The starting design is a 112-residue nanobody modelled against 6-carboxy-5,6,7,8-tetrahydropterin synthase from Jeotgalicoccus, with all three of its CDR loops touching the target. The structures and binding effects described here, however plausible, are computed rather than measured.

Target sequence: MNINDVKPPAEFKYFEEQVTIHKHFSFICDNRIFFSNTAFKDLKNHHYSFSIEISSPVNALGLATDFHLIDKIYDEEIGIKLDNCLLNETLPEMNTTAENISYWLFEELSARLPENDVLLKVTLYENPRQGVTITKQMTLHKFT

Starting nanobody: EVQLVESGGGLVQAGGSLRLSCVASGIILEGHKLAWYRQPPGNERDWVATIYRDTTRYADSVKGRFTVSRDNAKNTLYLQMNSLEPEDTATYYCWDVFEFIWGQGTLVTVSS

Predicted structure:
Amino acid sequence: MNINDVKPPAEFKYFEEQVTIHKHFSFICDNRIFFSNTAFKDLKNHHYSFSIEISSPVNALGLATDFHLIDKIYDEEIGIKLDNCLLNETLPEMNTTAENISYWLFEELSARLPENDVLLKVTLYENPRQGVTITKQMTLHKFT
Amino acid sequence: EVQLVESGGGLVQAGGSLRLSCVASGIILEGHKLAWYRQPPGNERDWVATIYRDTTRYADSVKGRFTVSRDNAKNTLYLQMNSLEPEDTATYYCWDVFEFIWGQGTLVTVSS
């Protein structure tokens, strides 16, 4: 048998409920980060990367949320404010630190992901050695 | 025990209005992503509306007629349903997306 002889199975679903799917993104931007009213650091053409973890149900065909849908949400609604941007201009009025960018990413993705999906975690890497993680539970703490 | 309890369903004539409530106990709803779903008789649950922070979203079939809102002081999610049509007949459920918790449902019947 070769791959061209493979037919649909009698039963598509094998695994039951939820999986955690992962996506990774990167962008290049300019960013001024403040350490006080007078002290700051400028990042020019700076490379950020981030990963996300999403709890997603497996459907009757054995598929979780289509990764291309997640790419589309990023490309059309989120990445347009990040990639080739000055973050101080395109993001909310805040100190555009890795901490605040990570929280902003969490909020924007949570608002836009399909209702069957739950954003669990965003991890933003300021560089390969340093990053910040925001979890769903951290975003709820201030309300309890 | 965490519970979501819907109320406000009933029988209404086409063109009428109803407001559904979903009261939470055992959890605080503020900060959560919350949704309304409905299950028409003999069919699957369909998404109706979502509220998260200041963002609301609606299924195309209910846009302009339904409004989702939340009263944090009362720990309550609402669905205001106007210009009801017979196709809106369903059991309506509130859903806490973050906690994976369904309410028990409230039946809405829209007669012609």

Residues are numbered sequentially along each chain, not by an antibody scheme. In CDR2, Tyr52 and Arg53 meet a target helix around Glu107, while the binder's Trp47, Thr50 and Arg57 gather around Glu115 in the target loop that follows. From CDR1, Lys33 hydrogen-bonds to the backbone of target Ser110 and Leu113, and Glu30 and His32 rest against target Phe143 and Leu140, respectively. In CDR3, Phe98 lies against target Lys136 and Leu140, and Phe100 against target Gln18 and Val118.

The first design carries T55M in CDR2, and as a result predicted affinity increases. Thr55 only grazes Ala111 on the target helix, whereas the longer, flexible methionine settles against it. Binder Tyr52 loses its hydrogen bond to target Glu107, so the added nonpolar contact seems to outweigh that loss. Met55 is carried forward.

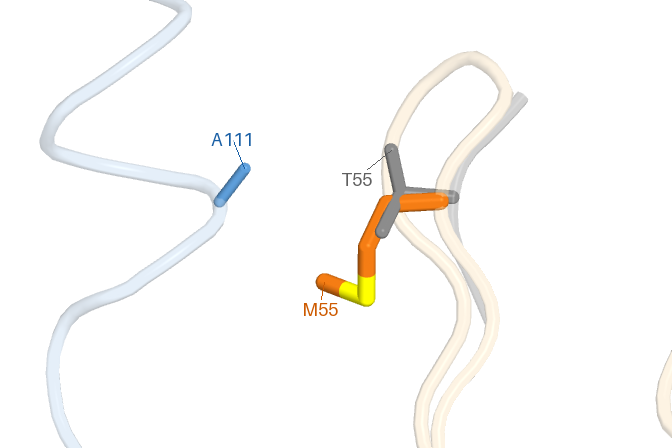
T55M beside target Ala111, with the old side chain in gray, the new one in orange and target residues in blue, as in all the close-ups. These views use one predicted model apiece and draw its polar contacts as dashes; the discussion ignores those that don't recur across predictions.

The next substitution, V97W in CDR3, is classed by the prediction as strongly affinity-reducing. Val97 sits against target Glu115, and with tryptophan there the nanobody can no longer be placed reliably on the target. A large indole ring probably does not fit where valine does. The best design so far keeps Val97.

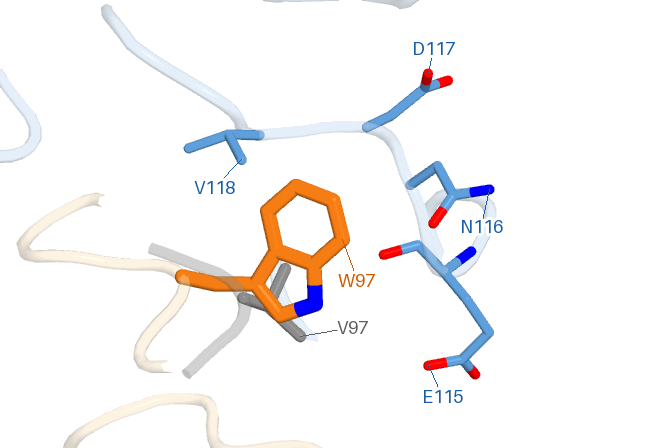
V97W with target Glu115, Asn116, Asp117 and Val118.

The computed effect of R53K/E99Q on binding is strongly negative. Beforehand, binder Arg53 forms a salt bridge with target Glu107 and touches Phe143, while Glu99 in CDR3 only brushes target Lys136 and Leu140. The variant has no dependable bound structure. Lysine keeps the charge but lacks arginine's broad hydrogen-bonding group, and glutamine removes a negative charge near a target lysine. Either could matter, and neither is kept.

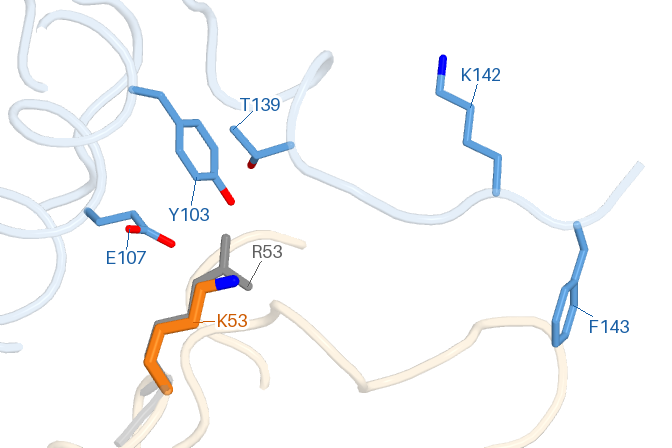
R53K with target Tyr103, Glu107, Thr139, Lys142 and Phe143.

For M55T/V97Q, the model reports greatly impaired binding to the target. Binder Met55 and Val97 had been touching target Ala111 and Glu115, respectively, and no convincing complex emerges without them. Since Thr55 merely restores the starting residue, suspicion falls on Gln97, which is longer and more polar than valine. Both substitutions are dropped.

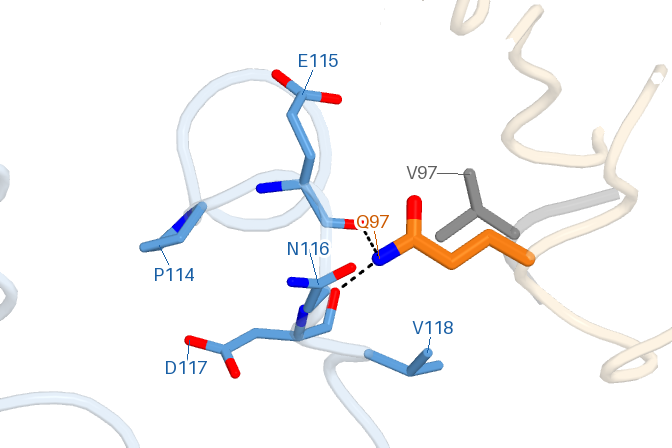
V97Q beside the target stretch from Pro114 to Val118.

R57N/F98L is predicted to make the nanobody bind far worse. Binder Arg57 had supplied a salt bridge to target Glu115, and binder Phe98 had lain against target Lys136 and Leu140, with a backbone hydrogen bond to Lys136. The variant's position is too uncertain to read contacts from. A charge and an aromatic ring disappear together, so this design cannot separate their effects, and it is set aside.

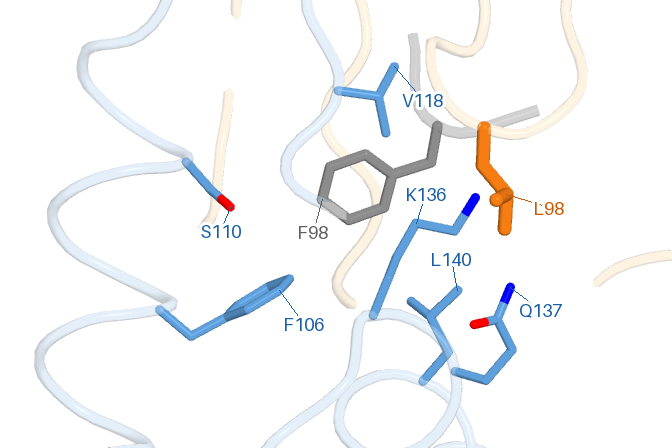
F98L laid onto the earlier design's pose, among target residues including Phe106, Ser110, Lys136 and Leu140.

For Y52R in CDR2, the model expects binding to fall sharply. Tyr52 spreads over Glu107, Ser110 and Ala111 of the target helix, and the arginine variant finds no trustworthy placement. A nearby glutamate might seem to invite a positive charge, but this surface apparently suits a flat ring better, particularly with the binder's own Arg53 next door. Tyr52 stays.

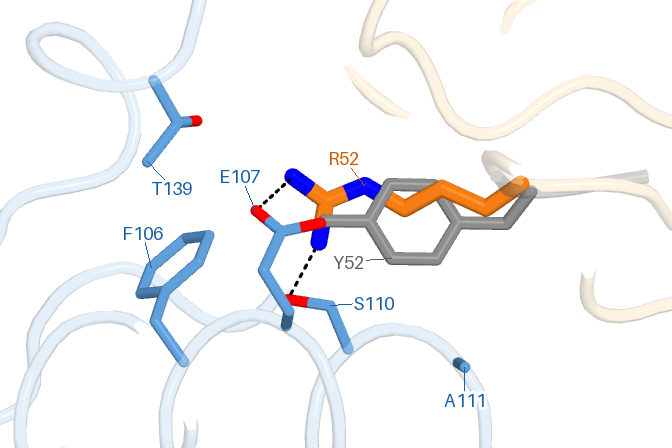
Y52R with target Phe106, Glu107, Ser110, Ala111 and Thr139.

As a result of G31L in CDR1, modelled affinity increases. Glycine, having no side chain, hardly reaches target Leu140 and Phe143, whereas leucine nestles against Leu140 and His141. The neighbours adjust too: binder Glu30 and Arg53 both leave target Phe143, and Glu30 now lies against target Lys142 in a salt bridge. The gain plausibly comes from both the filled space and the new charge pair. Leu31 joins Met55 in the best design so far.

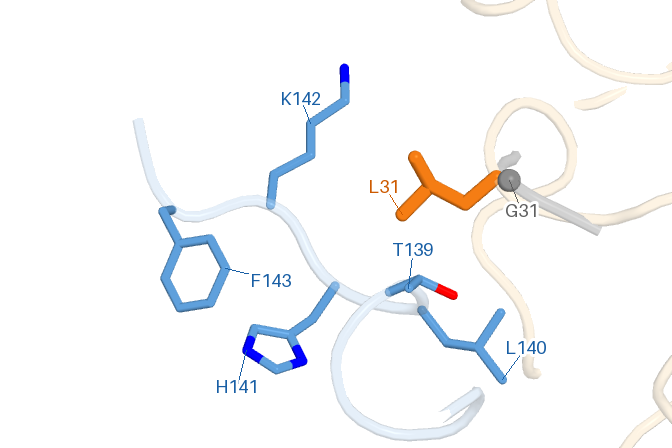
G31L beside the target stretch from Thr139 to Phe143.

The pair E30D/R53Y is classed as strongly reducing predicted affinity. Binder Glu30 had been paired with target Lys142, and binder Arg53 with target Glu107, along with a hydrogen bond to Tyr103. The model cannot settle on a bound arrangement for the variant. Aspartate shortens the reach of one charge and tyrosine removes the other, so either salt bridge, or both, may suffer. Neither substitution is retained.

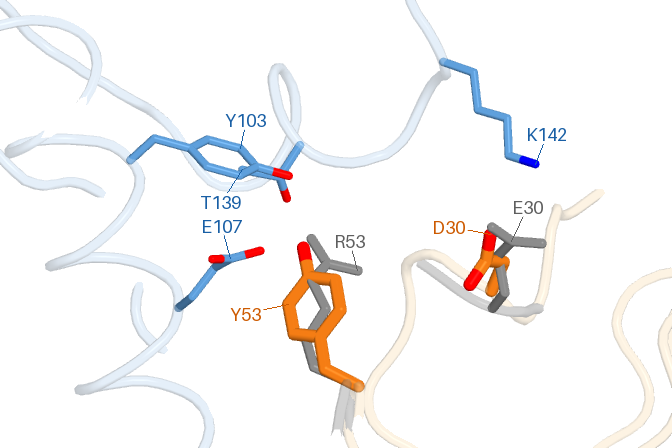
E30D/R53Y laid onto the earlier design's pose, with target Tyr103, Glu107, Thr139 and Lys142.

The predicted effect of R57Y in CDR2 is strongly negative. Tyrosine leans on target Ala111 in place of arginine's salt bridge to Glu115. Elsewhere, binder Phe98 gains contact with target Val118, and binder Glu30 fits less closely against target Lys142. The new nonpolar contacts appear to be a poor exchange for the charge pair, and Arg57 remains.

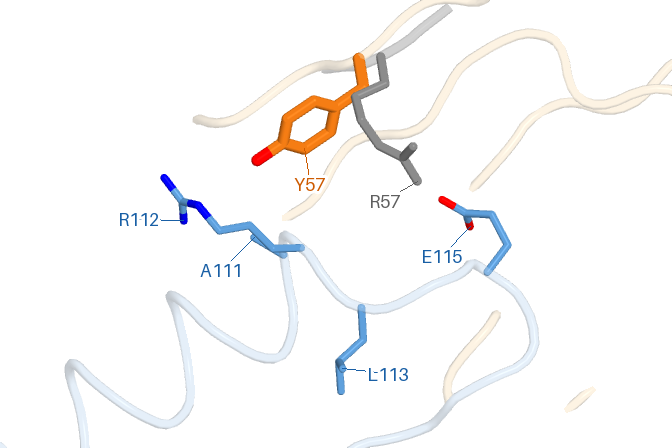
R57Y with target Ala111, Arg112, Leu113 and Glu115.

With R57N alone, the model reports impaired binding. The short, neutral asparagine loses the salt bridge to target Glu115 and only skims Ala111. Closer contacts from binder Arg53 to target Glu107 and from binder Phe98 to target Val118 do not compensate. Both neutral replacements thus point to the value of the charge on Arg57, which is kept. The milder outcome also suggests that F98L contributed to the earlier paired loss, although that design lacked Leu31.

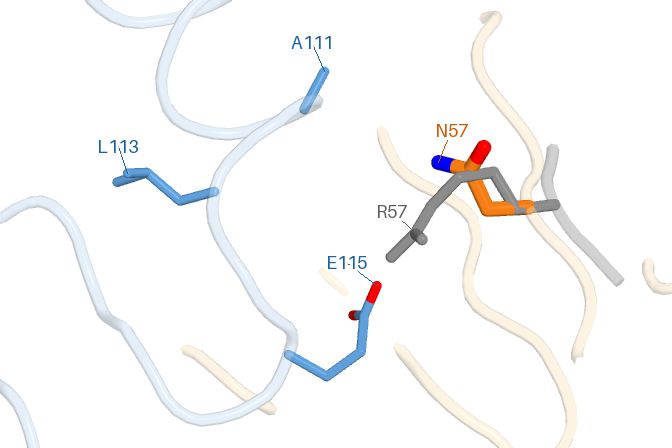
R57N with target Ala111, Leu113 and Glu115.

I28L in CDR1 is expected to leave the nanobody binding about as well as before. Ile28 lies at the fringe of target Leu140 and Lys142. Leucine makes fuller contact with Lys142, and binder Arg53 draws closer to target Glu107. This edge of the interface seems to accept either isomer, a reminder that an added contact need not bring a benefit. The best design so far retains Ile28.

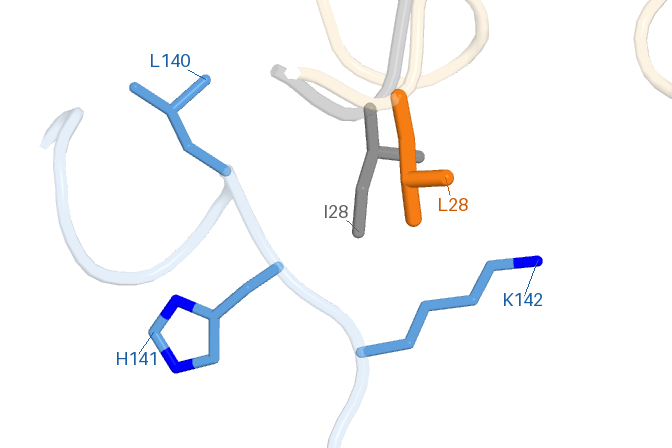
I28L with target Leu140, His141 and Lys142.

For F98N, the model expects binding to fall steeply. In the best design so far, the binder's Phe98 is surrounded by target Phe106, Ser110, Lys136 and Leu140 and keeps its backbone hydrogen bond to Lys136. With asparagine, no reliable complex is found. A small polar amide is presumably a poor filler for this largely nonpolar patch, so Phe98 stays.

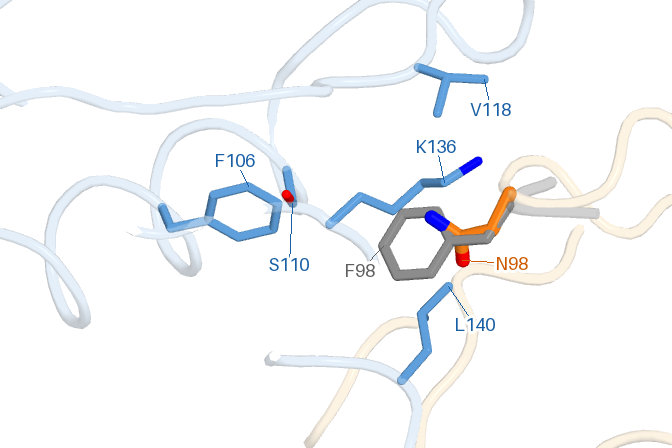
F98N with target Phe106, Ser110, Val118, Lys136 and Leu140.

As a result of T50V in CDR2, predicted affinity decreases. Threonine and valine have nearly the same shape, which makes this a clean comparison. Both touch target Glu115, but only threonine has a hydroxyl to hydrogen-bond with it. Losing that bond is the likely cost, even though binder Arg57 gains one to the backbone of target Ala111. Thr50 is kept.

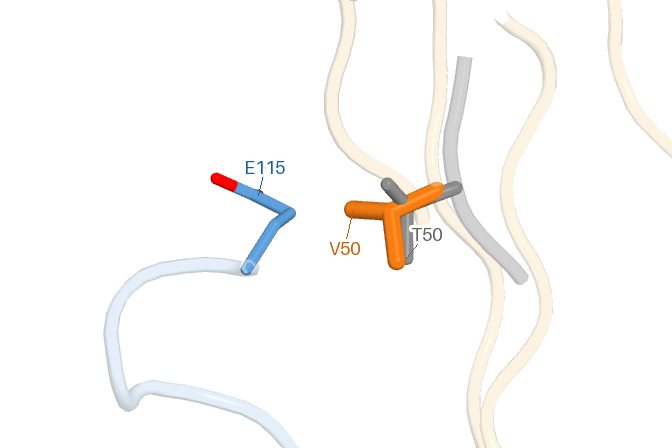
T50V beside target Glu115.

The computed effect of W95K/F100R, both in CDR3, is positive. Trp95 scarcely meets target Glu115, and lysine is similarly peripheral to Glu115 and Asn116. Binder Arg100 preserves the contacts that phenylalanine made with target Gln18 and Val118, while adding hydrogen bonds to the Ser55 side chain and the backbone of Ser55 and Asn116 on the target. Binder Glu99 also gains a salt bridge to target Lys136. Arginine's nonpolar stem and polar tip offer an attractive explanation, but neither substitution is tested alone, so the credit belongs to the pair. Both are carried forward.

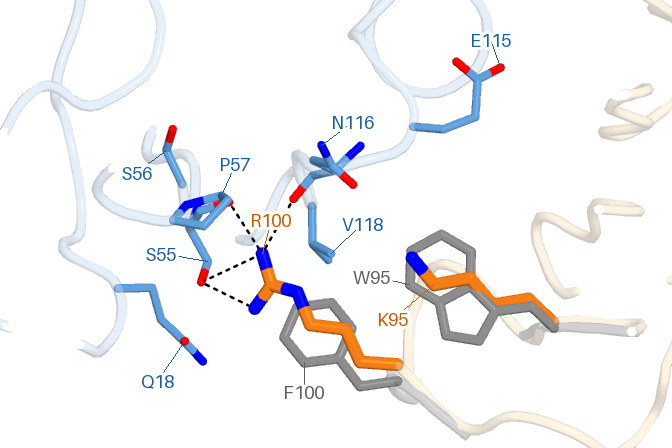
W95K/F100R with target residues including Gln18, Ser55, Glu115, Asn116 and Val118.

For E99W, the prediction is impaired binding to the target. Tryptophan rests on target Leu140 but gives up glutamate's salt bridge with Lys136, and the binder's neighbouring Phe98 loses touch with target Phe106. The bulky ring probably costs both a charge pair and some of its neighbour's fit. Glu99 remains.

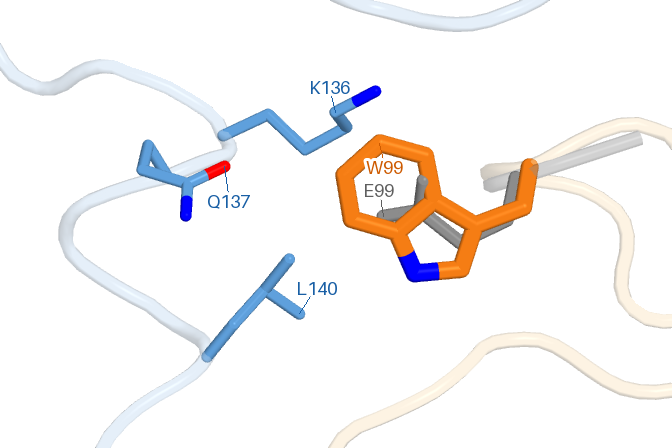
E99W with target Lys136, Gln137 and Leu140.

L31I is predicted to make the nanobody bind worse. Binder Leu31 by now spans target Leu140, His141 and Lys142, whereas isoleucine, which branches nearer the backbone, reaches only Leu140. Binder Ile28 and Met55 pick up contacts with target Phe143 and Arg112, respectively, but the salt bridge from binder Glu99 to target Lys136 is lost. Shape seems to matter here as well as hydrophobicity, and Leu31 is retained.

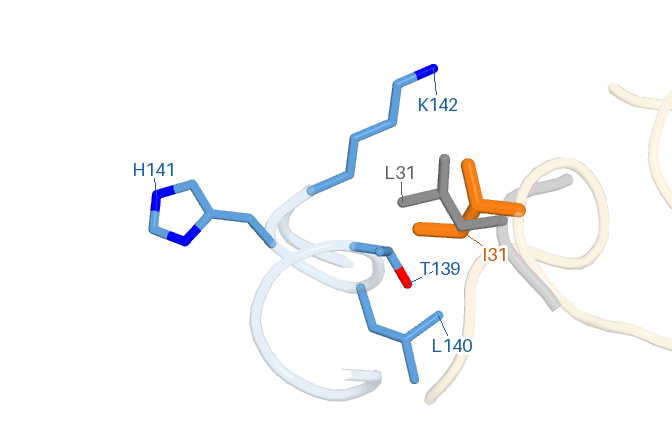
L31I with target Thr139, Leu140, His141 and Lys142.

For F98Y, the model expects binding to fall. Tyrosine stays against target Lys136 and Leu140 and reaches Val118, but loses Phe106, Ser110 and the backbone hydrogen bond to Lys136. Binder Tyr52 and Lys95 gain hydrogen bonds to target Glu107 and Asn116, while binder Lys33, Arg53 and Val97 give up contacts with target Ser110, Tyr103 and Glu115, respectively. The added hydroxyl appears to shift the ring and unsettle the wider interface, so Phe98 stays.

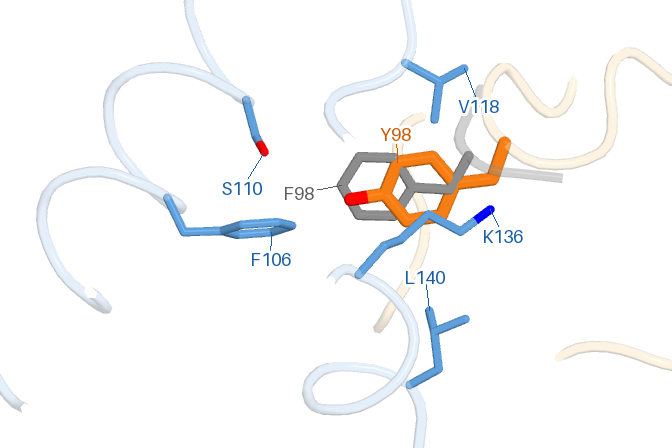
F98Y with target Phe106, Ser110, Val118, Lys136 and Leu140.

The best design overall is G31L/T55M/W95K/F100R. It is predicted to bind far better than the starting nanobody, and its interface is modelled with confidence.

Final nanobody: EVQLVESGGGLVQAGGSLRLSCVASGIILELHKLAWYRQPPGNERDWVATIYRDMTRYADSVKGRFTVSRDNAKNTLYLQMNSLEPEDTATYYCKDVFERIWGQGTLVTVSS

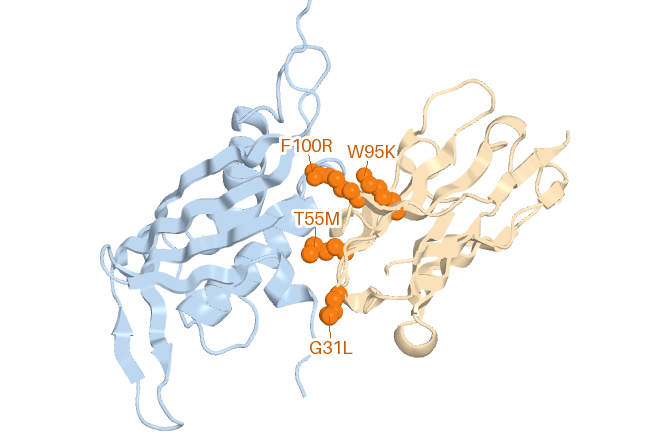
The whole final complex, with the target in pale blue, the binder in pale orange and the side chains that differ from the start as orange spheres.

Against this target, the predictions favor a binder with phenylalanine at 98, facing target Phe106, Lys136 and Leu140, and tyrosine at 52, lying along the helix from target Glu107 to Ala111. Around target Glu115, they favor a positive arginine at binder position 57, a hydroxyl at 50 and a compact valine at 97. Glutamate at binder position 99 suits target Lys136. Binder Arg53 and Glu30 also look worth keeping opposite target Glu107 and Lys142, though each was changed only alongside another residue.

The predicted gains come from building on lightly used surface: leucine at binder position 31 against target Leu140 to Lys142, methionine at 55 against target Ala111, and the binder pair Lys95 and Arg100, whose arginine reaches target Ser55 and Asn116. On the binder, the predictions argue against neutralizing 57, removing the hydroxyl at 50, trading the ring at 52 for a charge, enlarging 97 or 99, moving the branch point at 31, and putting a polar group at 98.